# Mutating a nanobody against a Simiduia AMP-dependent synthetase and ligase

The target, an AMP-dependent synthetase and ligase from Simiduia (possibly one domain of it): MADKPLMPRIELQDGPASDVCRLRLRIEDDLFWFDGHFPDTPILPGVVQMNWARQLGFALWPECEWIRRASNLEVVKFQQVVRPGDSVELVLTLERDRQRLGFAYSAGEKHYSSGRLVVVA

The starting nanobody, numbered sequentially along the chain: QVQLVESGGGLVQAGGSLRLSCAASGSRFLVIEMGWYRQAPGKERELVAAIKNGRSINYADSVKGRFTISRDNAKNTVYLQMNSLKPEDTAVYYCNFMIVDLPPSPLPRANYWGKGTPVTVSS

In silico complex, binder last:
Amino acid sequence: MADKPLMPRIELQDGPASDVCRLRLRIEDDLFWFDGHFPDTPILPGVVQMNWARQLGFALWPECEWIRRASNLEVVKFQQVVRPGDSVELVLTLERDRQRLGFAYSAGEKHYSSGRLVVVA
Amino acid sequence: QVQLVESGGGLVQAGGSLRLSCAASGSRFLVIEMGWYRQAPGKERELVAAIKNGRSINYADSVKGRFTISRDNAKNTVYLQMNSLKPEDTAVYYCNFMIVDLPPSPLPRANYWGKGTPVTVSS
């Protein structure tokens, strides 16, 4: 349990010099979130997807300290489950003036989830 | 802790070729930039080639057309193919990665440097 990674293998495809960053995530079965003690049909929890987006957003734009506190969701859609073995693109969109961090998880035309992270006013 | 290990340096005749490699090892991290610098005796360290913002490649003018930077992201490894080598390419070559440690660690960006691999080009 403690030895399993909390984050997937991640490759930076584009950014962060712009306010848009594209990442490739390789969702392998060794992730902590796919506990090997439970049924054979694990899925990646939506809250983990949100937390990854916030954590990566702050890592990519550390000058935007508000991202650490952006725990509220707007315009959230969860359309398809993410499973071990998926290769997923994460697009992060920074709206600096509005203190919003948009996220979208997809693979080609397959849309897993999307939303915006905001700070409670 | 991230460690960078260079290899592939050595002595070569002018007109020859060398291939440098540099692998980053450690826990999971996100590589933002990777590149090669060199320092000749009595000179300042200078950029040779870099991959920035995931895809942008920059070369020093003195090496364009002769050197090629490439990467293997699965291995967190950067390469420098050095062709048509000249005596003025003689230097210690250093790899550099700009890395963000992934959670649960703090997430500051940091530059990591290799120890350097000497390249000598004889005439």

None of these binders was made or tested; all structures and binding effects are predictions.

## 1. Position 53

Mutating the binder's asparagine 53 to glycine had no appreciable effect on predicted binding. In CDR2, Asn53 had packed against target Gly15, whereas Gly53 formed a backbone-to-backbone hydrogen bond with it. One contact seemingly compensated for the other. The starting design remained the parent.

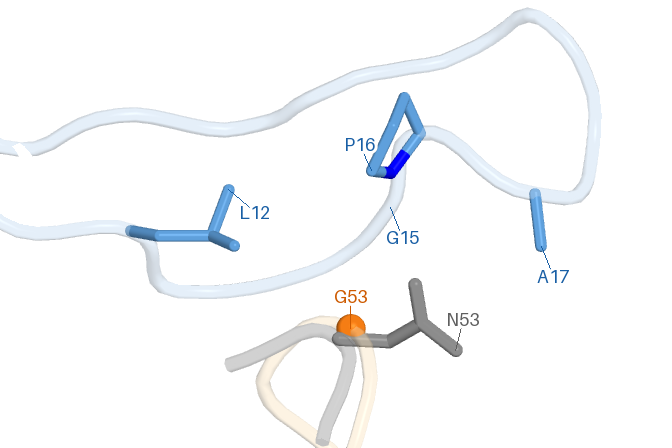
Asparagine 53 to glycine near target Leu12, Gly15, Pro16 and Ala17, with the old side chain gray, the new orange and the target blue. Throughout, dashed lines are the polar contacts of just the one model drawn; the description keeps to bonds found in a majority of the models.

## 2. Position 56

The next mutant changed serine 56 to arginine, and its predicted affinity roughly matched the parent's. Neither residue at this CDR2 position held a steady contact with the target, so the added charge had no evident partner. The mutation was not kept.

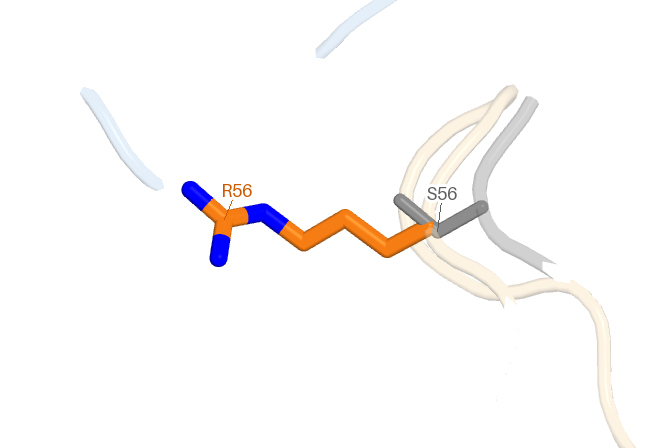
Serine 56 to arginine, with no target residue near enough to draw.

## 3. Position 109

Set against the parent, the arginine 109 to phenylalanine mutant was far inferior in predicted binding. Arg109, in CDR3, had hydrogen-bonded to the backbone of target Leu60, at the end of a helix. A phenyl ring cannot donate such a bond, which may explain why the mutant could not be placed reliably on the target. Arg109 stayed.

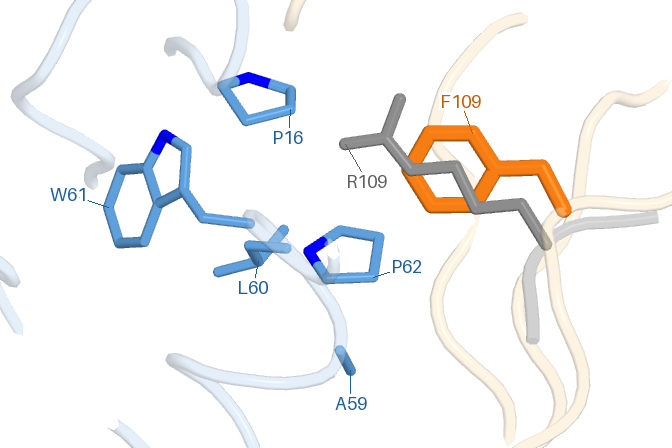
Arginine 109 to phenylalanine beside target Ala59, Leu60, Trp61 and Pro62.

## 4. Positions 30, 53, 54 and 102

With leucine 30 to tyrosine, asparagine 53 to serine, glycine 54 to alanine and leucine 102 to phenylalanine, the binder was predicted to grip the target far worse. In the parent, Leu30 of CDR1 lay against target Ile10, Leu12 and Leu60, and Leu102 of CDR3 against target Met7 and Ile10. The binder's Asn53 and Gly54 sat near target Gly15. Larger side chains may have crowded this surface, but no dependable pose emerged to show it. All four mutations were dropped.

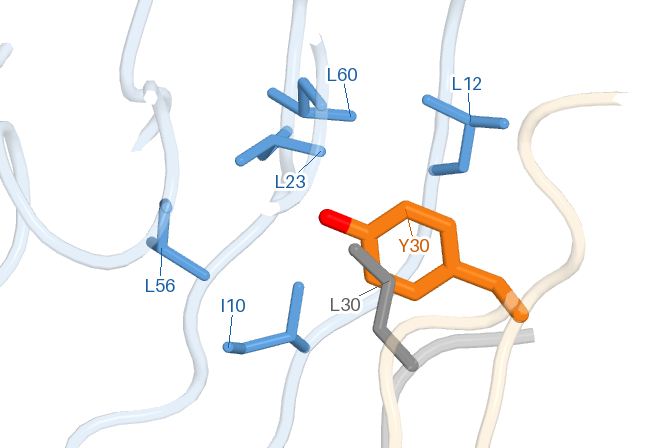
Leucine 30 to tyrosine among target Ile10, Leu12, Leu23, Leu56 and Leu60.

## 5. Positions 28, 102, 103 and 109

For arginine 28 to tryptophan, leucine 102 to tryptophan, proline 103 to threonine and arginine 109 to leucine, the affinity prediction was a steep decline from the parent. In CDR1, Trp28 preserved packing on target Pro5, Pro8 and Arg9 but could not make arginine's salt bridges to target Glu28 and Asp30. Trp102 still met target Met7 and Ile10, while Thr103 lost proline's contacts with target Met7 and Gln55. Leu109 bonded through its backbone to target Ala59, replacing the bond to Leu60.

Some new packing appeared elsewhere, so the lost arginine interactions were plausible, though unseparated, causes. The parent stood.

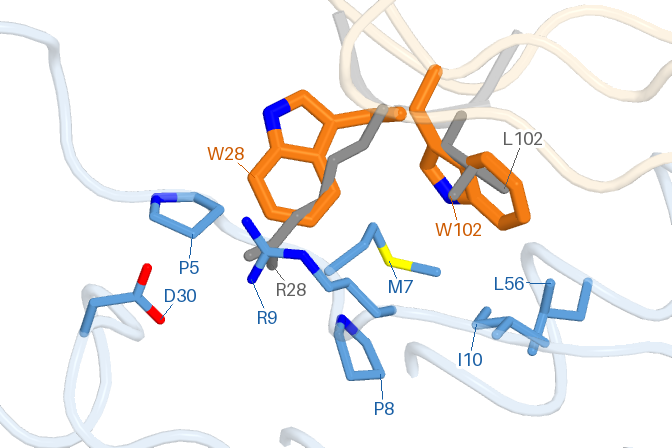
Arginine 28 to tryptophan and leucine 102 to tryptophan near target Pro5, Met7, Pro8, Arg9, Ile10 and Asp30.

## 6. Positions 30, 32, 33 and 53

Introducing leucine 30 to isoleucine, isoleucine 32 to leucine, glutamate 33 to aspartate and asparagine 53 to glycine improved predicted binding. Ile30 packed only on target Ile10, giving up Leu12 and Leu60. Leu32 grazed target Leu12, Pro16 and Leu60, and position 33 still had no steady partner. Gly53 again hydrogen-bonded to the backbone of target Gly15.

These contacts did not explain the gain, and glycine alone had been neutral. The conservative CDR1 changes perhaps adjusted the loop's fit. This mutant became the parent.

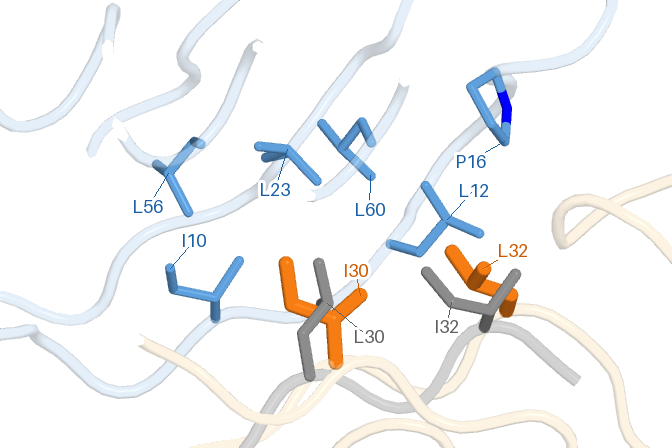
Leucine 30 to isoleucine and isoleucine 32 to leucine near target Ile10, Leu12, Pro16 and Leu60.

## 7. Positions 53, 100, 102 and 108

Together, glycine 53 to glutamate, valine 100 to arginine, leucine 102 to arginine and proline 108 to histidine greatly weakened predicted binding. The parent's CDR3 had placed Val100 on target Ala59, Leu102 on target Met7 and Ile10, and Pro108 on target Pro62. Burying charge against such nonpolar residues is costly because it sheds water without gaining a partner. That may have contributed, as may replacing Gly53, but the mutant's position on the target was uncertain. It was discarded.

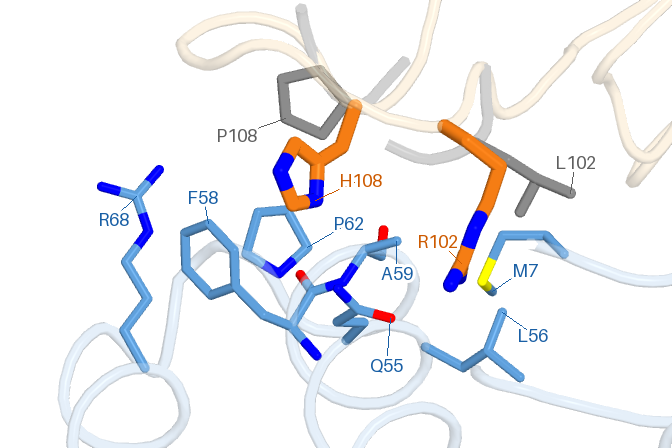
Leucine 102 to arginine and proline 108 to histidine, overlaid on the parent's pose near target Met7, Leu56, Ala59 and Pro62.

## 8. Positions 100 and 103

This mutant carried valine 100 to isoleucine and proline 103 to aspartate, and its predicted affinity rose above the parent's. Ile100, one carbon larger, kept the contact with target Ala59 and also reached Leu60. Pro103 had only brushed target Met7 and Gln55, and Asp103 made no lasting contact. The binder's Arg109 gained packing on target Pro62. Fuller hydrophobic coverage of the helix was a likely explanation, although neither mutation was tried alone. Both were carried forward.

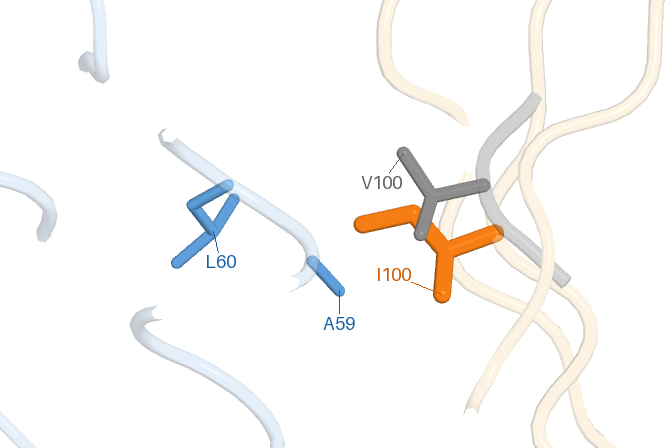
Valine 100 to isoleucine against target Ala59 and Leu60.

## 9. Positions 53 and 110

When glycine 53 to aspartate and alanine 110 to tyrosine were compared with the parent, predicted binding proved far inferior. Gly53 had bonded to the backbone of target Gly15, while Ala110 in CDR3 had no stable contact. Aspartate might have been repelled by nearby target Asp14, or tyrosine might have disturbed CDR3. No trustworthy pose was available to distinguish these ideas, and neither mutation was retained.

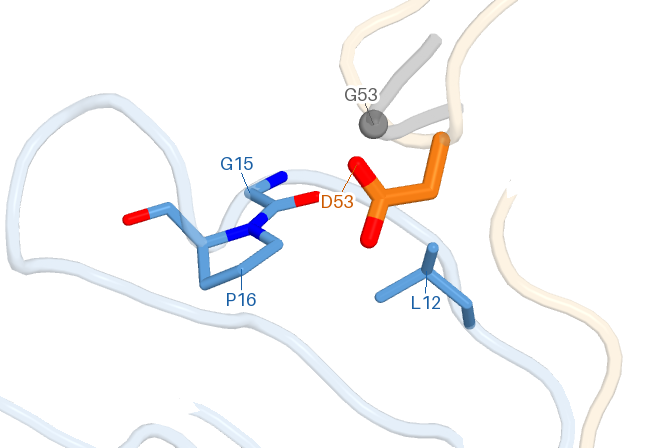
Glycine 53 to aspartate, overlaid on the parent's pose beside target Leu12, Gly15 and Pro16.

## 10. Position 32

With leucine 32 to tryptophan, the binder was expected to hold the target less well. Leu32 had only skimmed target Leu12 and Leu60, whereas Trp32 packed on both and on target Gly15, Pro16 and Cys21. More contact did not bring a better prediction, possibly because accommodating the rigid indole strained the fit. Leucine stayed.

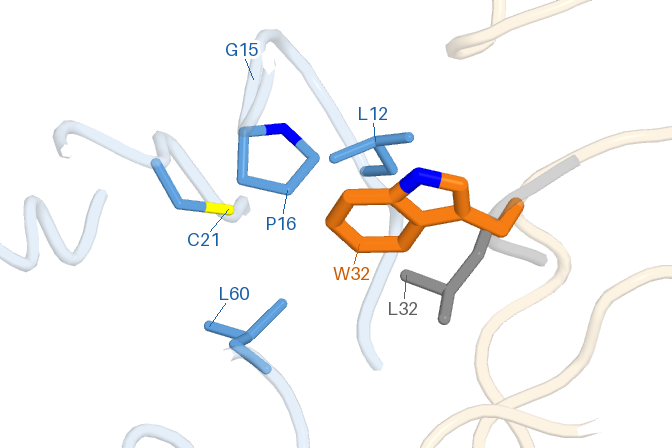
Leucine 32 to tryptophan among target Leu12, Gly15, Pro16, Cys21 and Leu60.

## 11. Positions 32 and 106

For leucine 32 to valine with proline 106 to arginine, the forecast was a large drop in affinity. The shorter Val32 packed on target Leu12 but no longer reached Leu60. In CDR3, Pro106 had lightly touched target Arg68, and Arg106 found no steady partner. These small contact changes hardly explained the loss; removing proline's backbone restraint or bringing like charges together might have mattered. The parent was unchanged.

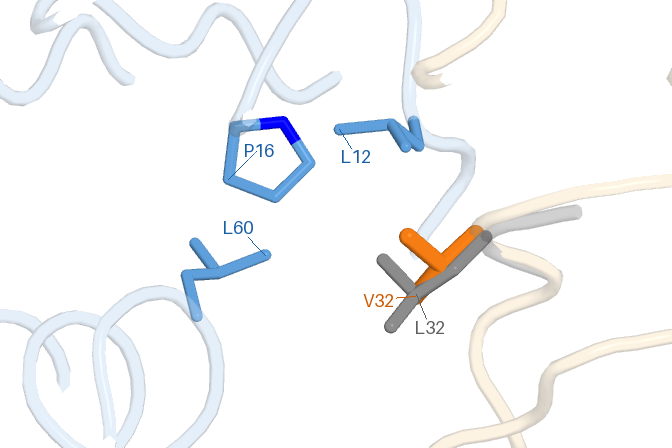
Leucine 32 to valine near target Leu12, Pro16 and Leu60.

## 12. Position 30

Introducing isoleucine 30 to tyrosine gave essentially no shift in predicted binding. Ile30 packed on target Ile10 and Leu12 in this parent, and Tyr30 kept Ile10 while exchanging Leu12 for Leu23. The site apparently accepted either hydrophobic shape, suggesting that tyrosine alone had not caused mutant 4's decline. Isoleucine was retained.

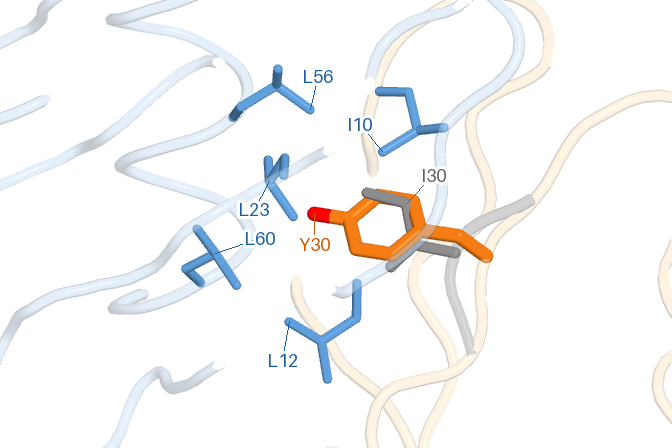
Isoleucine 30 to tyrosine among target Ile10, Leu12, Leu23, Leu56 and Leu60.

## 13. Position 56

Serine 56 to arginine, tried on the current parent, improved predicted binding. As in mutant 2, neither residue touched the target consistently, so direct contacts could not explain the result. An indirect effect on loop shape or overall charge was possible, but the same mutation had been neutral earlier, so any benefit seemed to depend on the surrounding sequence. This mutant became the parent.

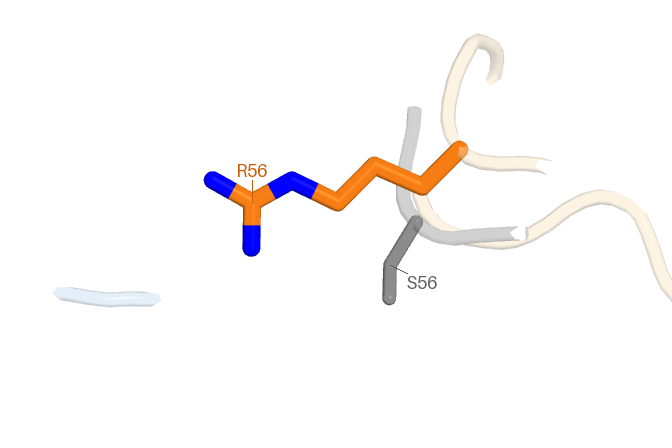
Serine 56 to arginine in the current parent, with no target residue within drawing range.

## 14. Positions 28, 31, 104 and 109

A mutant combining arginine 28 to tyrosine, valine 31 to methionine, proline 104 to methionine and arginine 109 to aspartate had far lower predicted affinity than the parent. Tyr28 kept only target Pro5, losing the other packing, a hydrogen bond to the Met7 backbone and the salt bridges to Glu28 and Asp30. Arg109 had hydrogen-bonded to target Ala59 and Leu60, packed on Pro62 and paired with Glu63; Asp109, with the opposite charge, did none of this.

The binder's positions 31 and 104 had been marginal contacts, making the arginines the likelier explanation. Its Ile30 and Leu32 also lost packing. Nothing was kept.

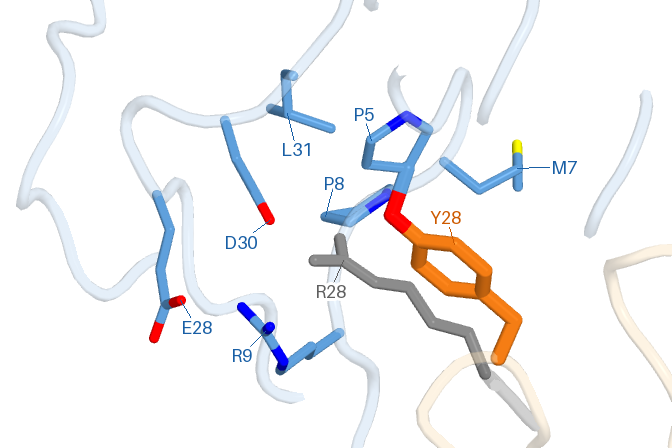
Arginine 28 to tyrosine near target Pro5, Met7, Pro8, Arg9, Glu28 and Asp30.

## 15. Positions 30, 32, 53 and 106

Against the parent, isoleucine 30 to leucine, leucine 32 to valine, glycine 53 to threonine and proline 106 to leucine gave far poorer predicted binding. Leu30 added contact with target Glu11, and Thr53 packed on target Leu12 and Asp14, which glycine had only grazed in this parent. However, Val32 lost target Leu60, and the binder's Arg55 lost its packing on Asp14. Pro106 had by now settled against target Met7, Gln55 and Leu56, and Leu106 lost those contacts.

Like mutant 11, this one combined Val32 with removal of Pro106, so their effects could not be separated. It was set aside.

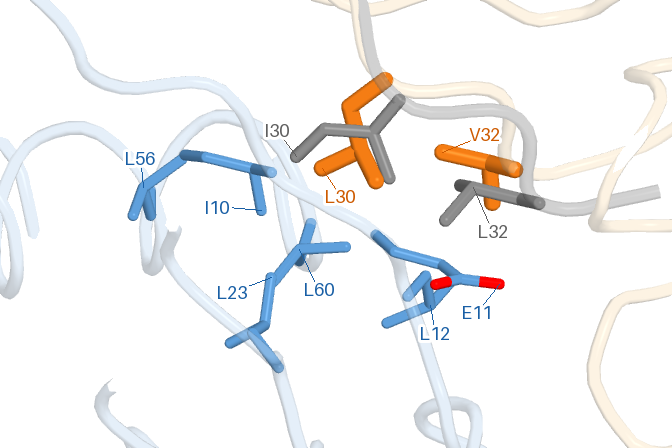
Isoleucine 30 to leucine and leucine 32 to valine near target Ile10, Glu11, Leu12 and Leu60.

## 16. Positions 55 and 105

With arginine 55 to glutamate and serine 105 to tyrosine, the modelled grip on the target was about the same. In CDR2, Arg55 had hydrogen-bonded to the backbone of target Gln13 and formed a salt bridge with Asp14; Glu55 instead put a like charge beside Asp14. In CDR3, Tyr105 packed on target Leu6, which serine had scarcely reached. Either the effects cancelled or neither mattered much. The parent was retained.

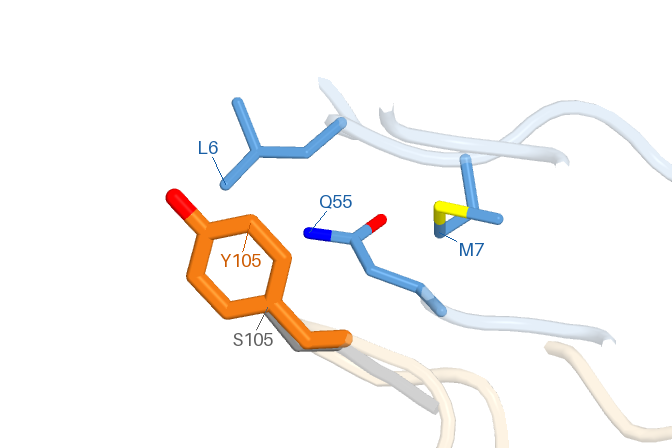
Serine 105 to tyrosine near target Leu6, Met7 and Gln55.

## 17. Positions 28, 53, 104 and 106

For arginine 28 to isoleucine, glycine 53 to histidine, proline 104 to valine and proline 106 to methionine, predicted affinity fell far below the parent's. Ile28 merely brushed target Pro5, without arginine's polar bonds. His53 packed on target Ala17, Val104 had no steady contact, and Met106 left target Met7, Gln55 and Leu56 to graze Arg68.

The binder shifted, gaining framework contacts with target Glu11 while its Ile30 and Leu32 lost target Leu12. Removing Arg28 and loosening CDR3 may together have unseated it. The mutant was rejected.

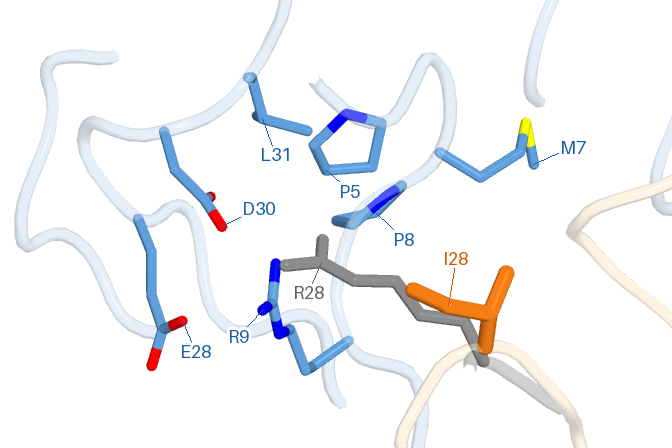
Arginine 28 to isoleucine near target Pro5, Met7, Pro8, Arg9, Glu28 and Asp30.

## The resulting design

Mutant 13 was the best overall, with a confidently modelled interface and far better predicted binding than the start. It had acquired Ile30, Leu32, Asp33, Gly53, Arg56, Ile100 and Asp103.

Its sequence: QVQLVESGGGLVQAGGSLRLSCAASGSRFIVLDMGWYRQAPGKERELVAAIKGGRRINYADSVKGRFTISRDNAKNTVYLQMNSLKPEDTAVYYCNFMIIDLDPSPLPRANYWGKGTPVTVSS

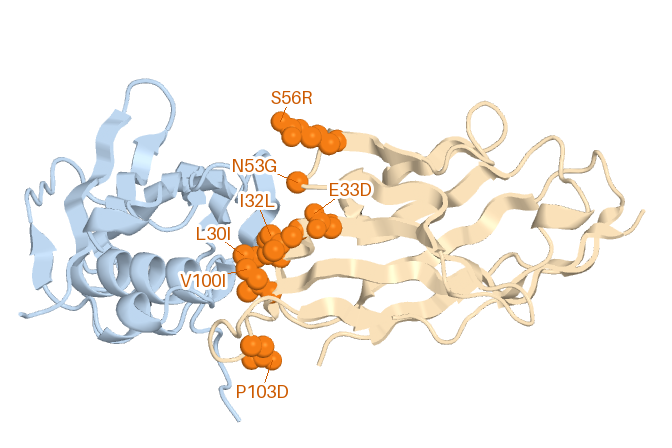
The final complex, with the target pale blue, the binder pale orange and the side chains changed from the start as orange spheres.

## What this target wants from a binder

The predictions favored hydrophobic side chains over target Met7, Ile10, Leu12, Leu56, Ala59 and Leu60. The binder supplied Ile30 and Leu32 from CDR1 and Ile100, Leu102 and Pro106 from CDR3, with Pro108 on target Pro62. Position 30 tolerated tyrosine, but at position 32 leucine was preferred to tryptophan.

They also favored arginines flanking this patch: binder Arg28 for target Glu28 and Asp30, and binder Arg109 for the target's Leu60 backbone and Glu63. Every mutant lacking either fared far worse, although only Arg109 was replaced alone. The binder's Arg55 paired with target Asp14 but appeared more negotiable, and the benefit of its Arg56 remained unexplained.

On the weaker evidence of combined mutations, the predictions argued against putting charge at binder positions 100 and 102, removing Pro106, shortening Leu32, or using anything tried at position 53 other than glycine or asparagine.